# Fitting a nanobody to a phage tail assembly chaperone

How can one binder cover greasy side chains while accommodating nearby acidic groups and exposed backbone? That is the problem posed by this site on the phage tail assembly chaperone protein (E, or 41 or 14) of Aureimonas phyllosphaerae.

Target: MRIDFTRTLQSINGVPLALEVNEDGTVKTPATLGSVATTAVMAPRVVNGETQAASGPEALRALSLSLRIYEATEPLEITAEDVVYLKERIAEHWTLPIVVGRAWQMLEGA

Starting nanobody: EVQLVESGGGLVQAGGSLRLSCAASGFTFSNANFYWYRQAPGKEREWVAAIKSDGSTKYADSVKGRFTISRDNSKNTVYLQMNSLKPEDTAVYYCNVVYRLSQIIFPGYWGQGTQVTVSS

The two are predicted to dock like this:
Amino acid sequence: MRIDFTRTLQSINGVPLALEVNEDGTVKTPATLGSVATTAVMAPRVVNGETQAASGPEALRALSLSLRIYEATEPLEITAEDVVYLKERIAEHWTLPIVVGRAWQMLEGA
Amino acid sequence: EVQLVESGGGLVQAGGSLRLSCAASGFTFSNANFYWYRQAPGKEREWVAAIKSDGSTKYADSVKGRFTISRDNSKNTVYLQMNSLKPEDTAVYYCNVVYRLSQIIFPGYWGQGTQVTVSS
Repeated sequence: MRIDFTRTLQSINGVPLALEVNEDGTVKTPATLGSVATTAVMAPRVVNGETQAASGPEALRALSLSLRIYEATEPLEITAEDVVYLKERIAEHWTLPIVVGRAWQMLEGA
Repeated sequence: EVQLVESGGGLVQAGGSLRLSCAASGFTFSNANFYWYRQAPGKEREWVAAIKSDGSTKYADSVKGRFTISRDNSKNTVYLQMNSLKPEDTAVYYCNVVYRLSQIIFPGYWGQGTQVTVSS
């Protein structure tokens, strides 16, 4: 699947979401699919309220995928298995339905 | 629905004063940062002043010492006291709100604006 990780996440009414704003309230760091995805896979996993240590293979997978996403300026080809992985990690890390729902839509080709 | 309604604009002579109000609804007022912007005809919208949820303030250099931004959390209202007005202050003044939920920031909610005209 080819996925554009540079797409911005938007609120229900189309206002672009941000991770960071300047002192004048303008966007400094937009919330993109790439930033949301890489933040999620690089975060520690929490299962039943307990932080889990990453295995070597999982840490390598998360890092390798994050570097590819970070460097992408065009739609990136990713496997169906990686799409499922990203969706899972995004849903685990982010608490807001607007963030998870928008990211899942984009990962499903919407 | 987020709503911002500016009022208090009008025609005033240079050296005069006006107080603008921004009435807000549709979100938790105390969690939000507020901004005044202005736009003169044919120019880009420019930042004027900011007030954060903690009450701290910042001003553009062109208005420092003349304008004061304030908030009243009990009335869900932000104010801009404008003193020593100059013809260069003529613009439509806009209230803007930015609020945070969790790790996500929701920028870009604007009022309809109020006209300020300063005659020489």

All structures and binding outcomes here are computed, with nothing measured in the lab. Numbering is sequential along each chain, without an antibody scheme.

Initially, binder Y35, Y37, W47 and K58 meet the target's acidic loop, E23 to G25. The binder's CDR3 loop spans target L17 to V21 and a hydrophobic patch around target W94 and L96. Mutations are always in the binder, and each mutant is compared with the reference, the best design so far.

## The acidic loop and the base of CDR3

Problem: Does Y35N+P107Q weaken or strengthen predicted binding?

Solution: It weakens it greatly. In the reference, Y35 rests against target D24 and G25, and P107 against target A18 and V27. Both rings become polar amides, and the mutant cannot be placed reliably, so its contacts are unknown.

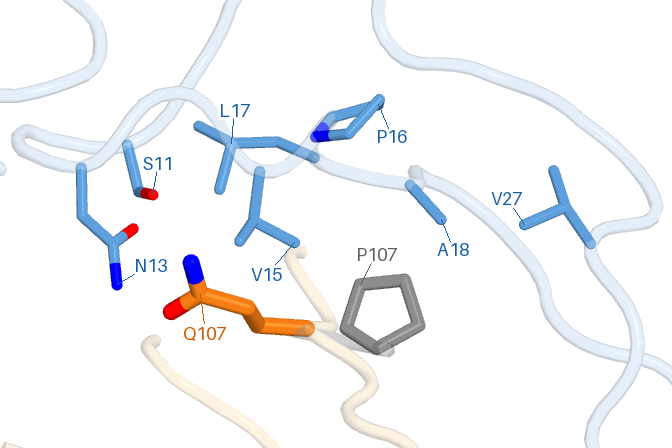
P107Q, with the old side chain gray, the new one orange, and target residues including A18 and V27 blue. Here and below, any dashes link polar atoms that lie close in one sampled model; the discussion ignores those that don't recur across predictions.

Problem: Is Y35H+V98Y predicted to improve on the reference?

Solution: No, it is a large step backward, with no dependable pose. Binder Y35 and V98 both touch target G25, and V98 also meets target V21. Shrinking one ring while adding another nearby may spoil their shared fit.

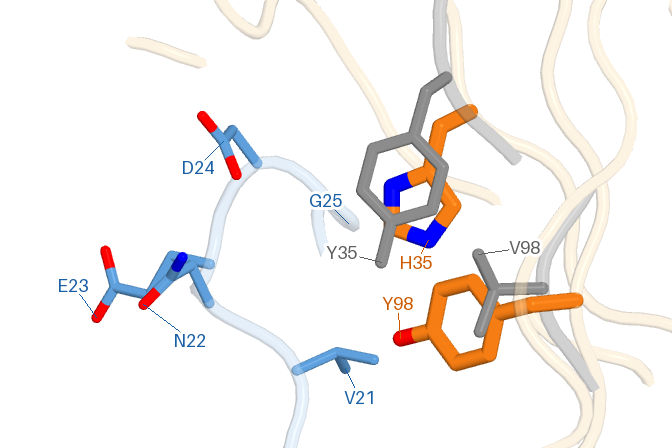
Y35H+V98Y beside target V21 through G25.

## The hydrophobic patch and its surroundings

Problem: Will L101E+S102M let the binder engage the target more strongly?

Solution: Yes, predicted binding is stronger, and this mutant becomes the reference. E101 keeps leucine's contact with target L96. M102 gives up serine's hydrogen bond to target T95 but lies against target W94 as well as L96, while binder F106 gains target I98. Methionine's flexible, nonpolar chain plausibly suits this patch, though either mutation could supply the gain.

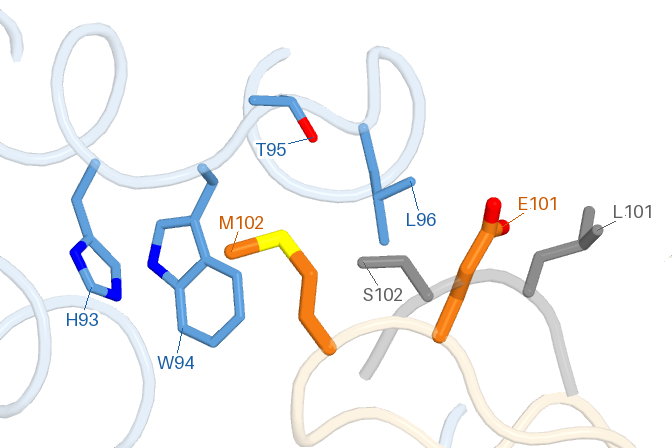
L101E+S102M beside target H93, W94, T95 and L96.

Problem: Does E101N+G108I strengthen or weaken modelled binding?

Solution: It weakens it sharply, leaving the pose uncertain. Binder E101 leans on target L96, while G108 only grazes target N13 and V15. Asparagine may lack reach, or isoleucine may restrict a backbone that glycine leaves free.

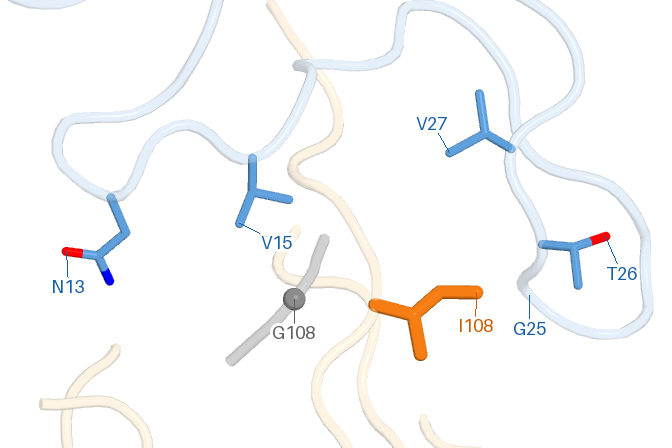
G108I near target N13, V15 and V27.

Problem: Is K58N+F106W an expected improvement?

Solution: No, it is far worse. Binder K58 lies along target E23, and F106 nestles among target L17, L96 and I98. Removing a positive charge near an acid, or crowding that nook, could each hurt, but no reliable complex emerges to settle it.

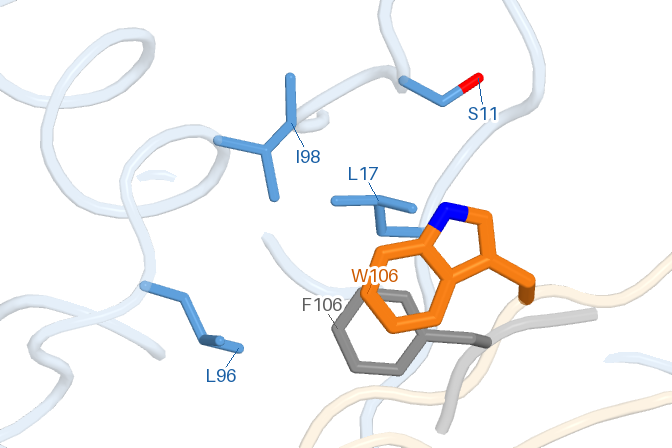
F106W among target S11, L17, L96 and I98.

Problem: Will E101A+I104V tighten the predicted grip?

Solution: No, it loosens it greatly, and placement becomes doubtful. In the reference, E101 touches target L96, and I104 touches target L17 and W94. Both replacements are shorter and may leave nonpolar surface uncovered.

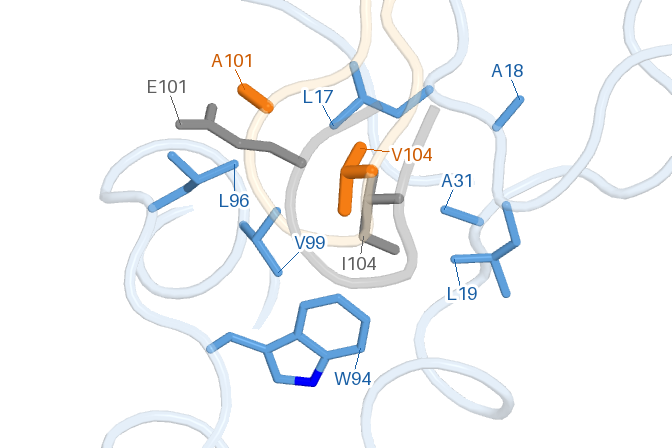
E101A+I104V near target L17, W94 and L96.

Problem: Does Y35G+M102L weaken or strengthen computed binding?

Solution: It weakens it severely, with no trustworthy pose. Glycine deletes the ring that covers target D24 and G25. Leucine stays hydrophobic, but its branched shape may fit target W94 and L96 less well than methionine does.

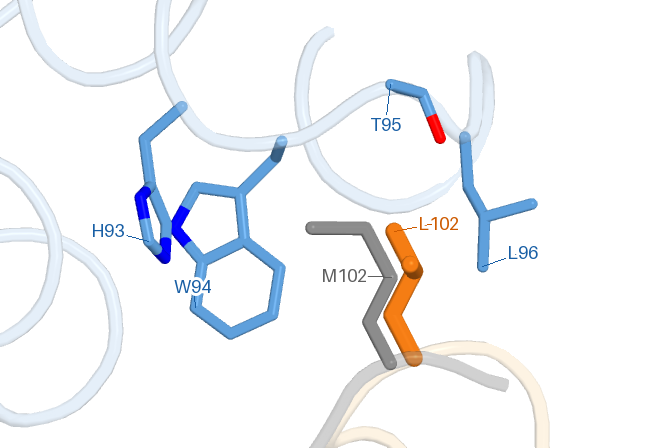
M102L beside target H93 through L96.

Problem: Is Y35Q+I105V predicted to surpass the reference?

Solution: No, it falls far behind, and its contacts are unresolved. Binder I105 forms a backbone-to-backbone hydrogen bond with target A18 and lies along target A18, L19 and E20. Valine could keep that bond but offers less surface, while glutamine removes the ring beside target D24 and G25.

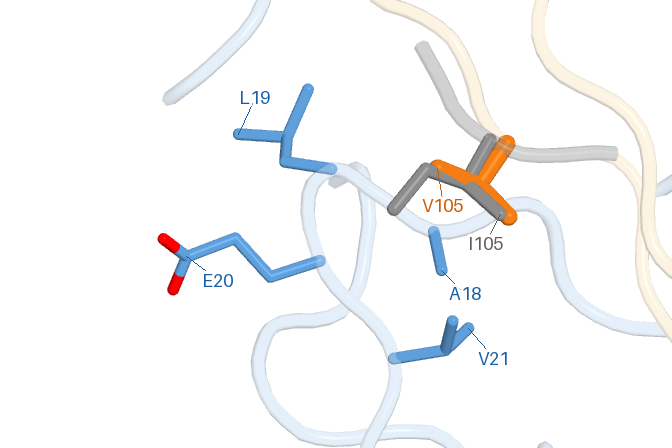
I105V along target A18 through V21.

Problem: Will M102S+F106Y engage the target more strongly?

Solution: No, less strongly in the prediction. Restoring serine keeps target L96 but loses W94. Binder Y106 keeps target L17 but trades target L96 and I98 for S11, perhaps because its hydroxyl prefers polar surroundings. Both positions thus surrender hydrophobic contact.

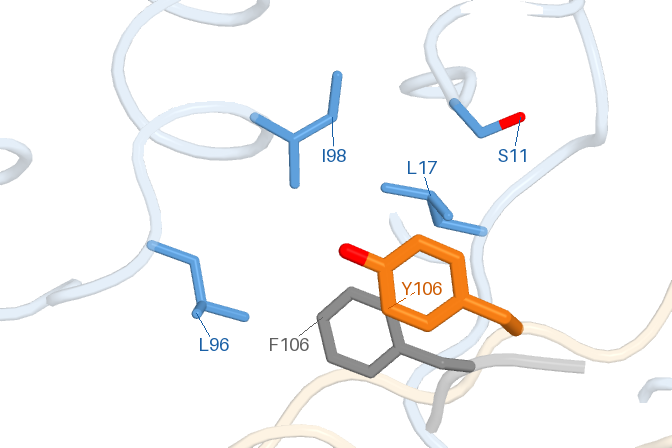
F106Y among target S11, L17, L96 and I98.

## The loops bordering the site

Problem: Does Y35W+M102H strengthen or weaken predicted binding?

Solution: It weakens it greatly, and no convincing pose results. Tryptophan remains aromatic but may be too bulky against target D24 and G25. Histidine puts a polar ring where methionine meets target W94 and L96.

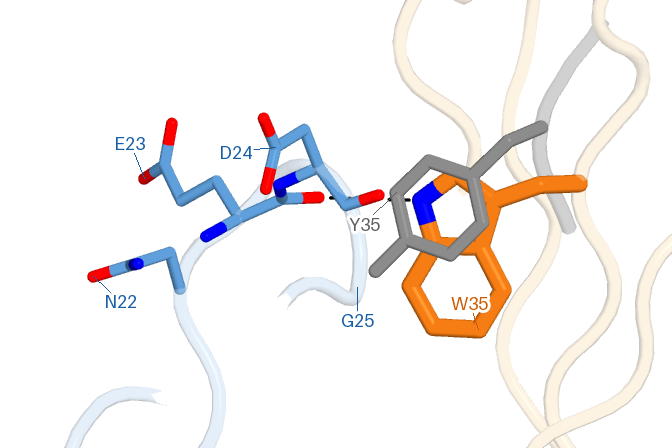
Y35W beside target N22 through G25.

Problem: Is K52R+P107G expected to improve on the reference?

Solution: Yes, by a wide margin, and both mutations carry forward into the new reference. Binder K52 has a salt bridge to target E23, whereas R52 finds no lasting partner. G107 exchanges proline's contact with target V27 for a backbone hydrogen bond to target N13. Elsewhere, binder V98 loses target V21, and binder I105 loses target L19.

Glycine may let CDR3 settle more comfortably. However, the contacts alone hardly explain so large a gain, and neither mutation is tested separately.

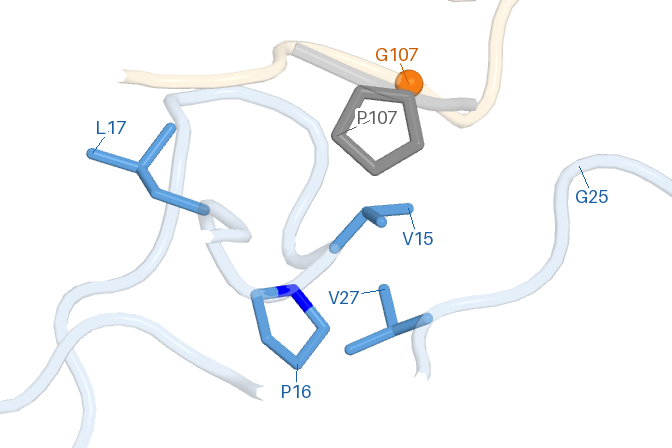
P107G near target V15, P16, L17 and V27.

## CDR3 across the strand and patch

Problem: Will M102G+Q103W give a stronger modelled hold?

Solution: No, a much weaker one, with uncertain placement. Binder M102 now covers target W94, T95 and L96, and glycine removes that side chain. Binder Q103 merely brushes target residues such as T39, H93 and W94, and tryptophan may not fit there.

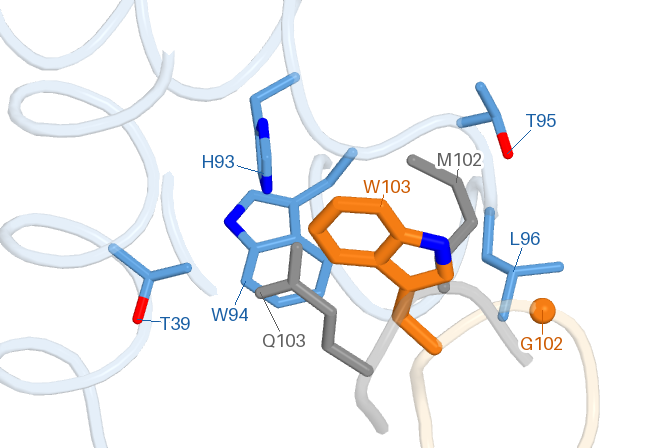
M102G+Q103W near target T39, H93, W94 and L96.

Problem: Does E101D+I105V weaken or strengthen expected binding?

Solution: It weakens it sharply, leaving no dependable structure. Binder E101 reaches target L96, and I105 lines target A18, E20 and V21. Each mutation preserves chemical character while removing a carbon, suggesting that length matters at one position or both.

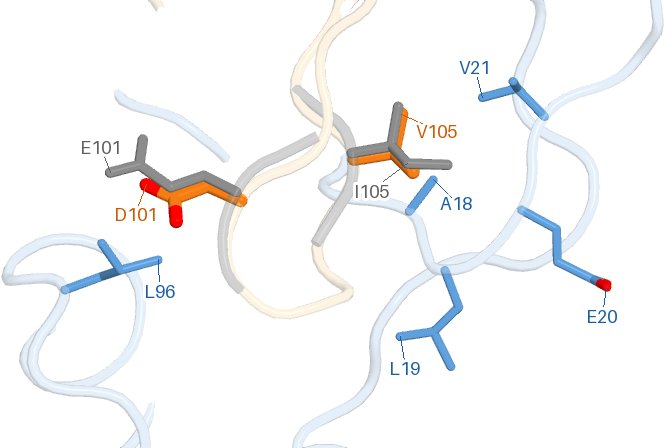
E101D+I105V near target A18 through V21 and L96.

Problem: Is M102S+I104D a predicted improvement?

Solution: No, it is a major setback, without a credible pose. Serine offers target W94 and L96 less surface than methionine. Aspartate puts a charge where isoleucine meets target L17 and W94, and burying it there would probably be costly.

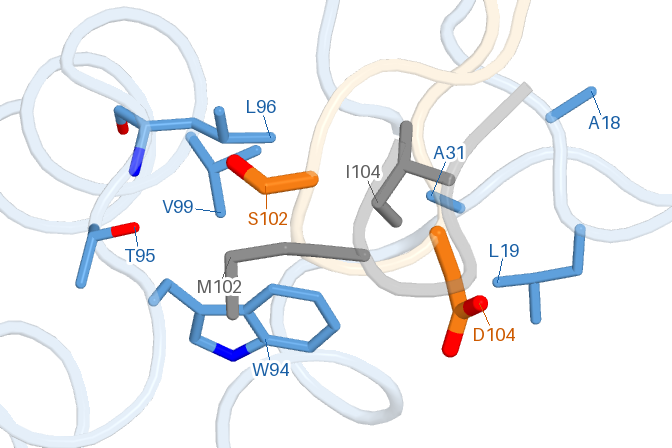
M102S+I104D laid onto the reference's pose, near target A18, L19, W94 and L96.

Problem: Will Y35A+F106K let the binder attach more strongly?

Solution: No, predicted binding is far weaker, and the arrangement is unclear. Alanine strips the ring from beside target D24 and G25. Lysine brings charge to phenylalanine's place among target L17, L96 and I98, whose side chains cannot neutralize it.

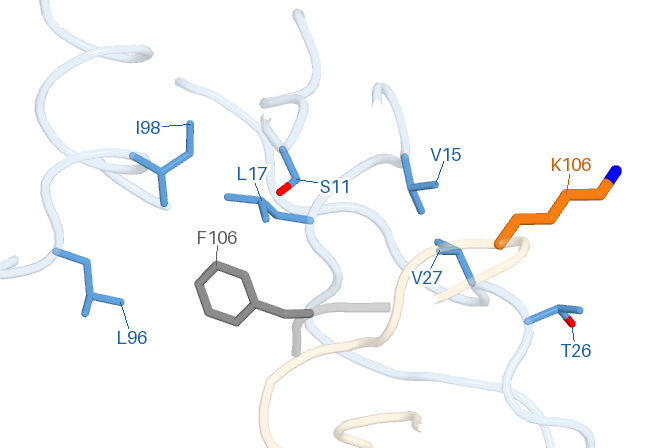
F106K laid onto the reference's pose, near target L17, L96 and I98.

Problem: Does N96R+G107I strengthen or weaken computed binding?

Solution: It weakens it greatly. Binder N96 only skims target D24, and G107 hydrogen-bonds to target N13 through its backbone. Arginine could in principle pair with the acid, but no reliable pose supports that. Added bulk at either position may distort CDR3.

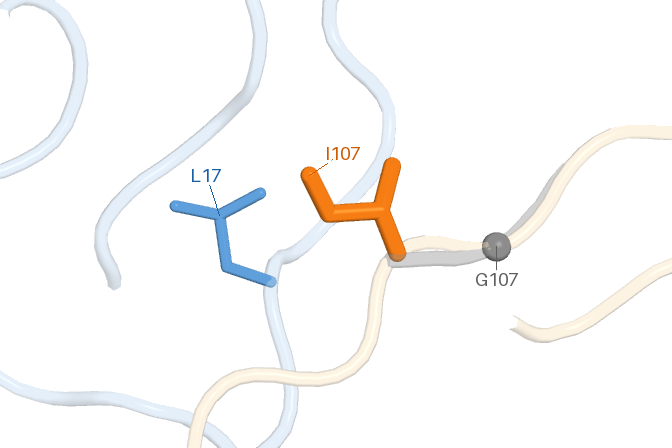
G107I near target L17.

Problem: Is R100F+M102I predicted to beat the reference?

Solution: No, it is much worse and cannot be positioned with confidence. Binder R100 scarcely reaches target L19, so contacts say little about replacing it. Isoleucine branches near the backbone and may follow target W94, T95 and L96 less easily than methionine.

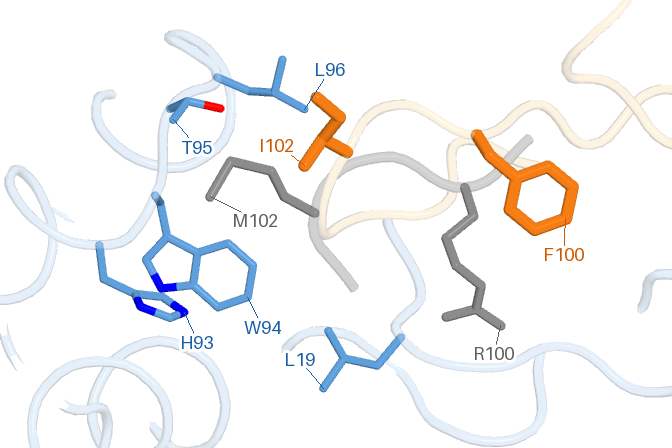
R100F+M102I near target L19 and H93 through L96.

## The whole interface

The best design is L101E+S102M+K52R+P107G. It is predicted to bind far better than the start, with a confidently modelled interface.

Final nanobody: EVQLVESGGGLVQAGGSLRLSCAASGFTFSNANFYWYRQAPGKEREWVAAIRSDGSTKYADSVKGRFTISRDNSKNTVYLQMNSLKPEDTAVYYCNVVYREMQIIFGGYWGQGTQVTVSS

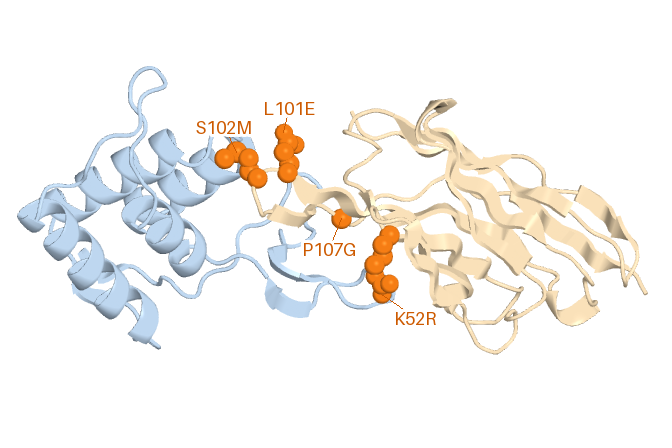
The final complex, with the target pale blue, the binder pale orange and the side chains that differ from the start as orange spheres.

At the target's acidic loop, the predictions favor keeping binder Y35 and W47 against target D24, binder Y37 hydrogen-bonded to that residue's backbone, and positive binder K58 paired with target E23.

In CDR3, they favor enough length at 101 to reach target L96, flexible methionine at 102, isoleucine at 104 and phenylalanine at 106, together covering target L17, W94, L96 and I98. Binder I105 and G107 add backbone hydrogen bonds to target A18 and N13, respectively.

They discourage replacing binder Y35 or M102, shortening 101, 104 or 105, placing charge at 104 or 106, and adding bulk at 106 through 108. Because every mutant changes a pair of residues, these preferences for individual positions remain inferences.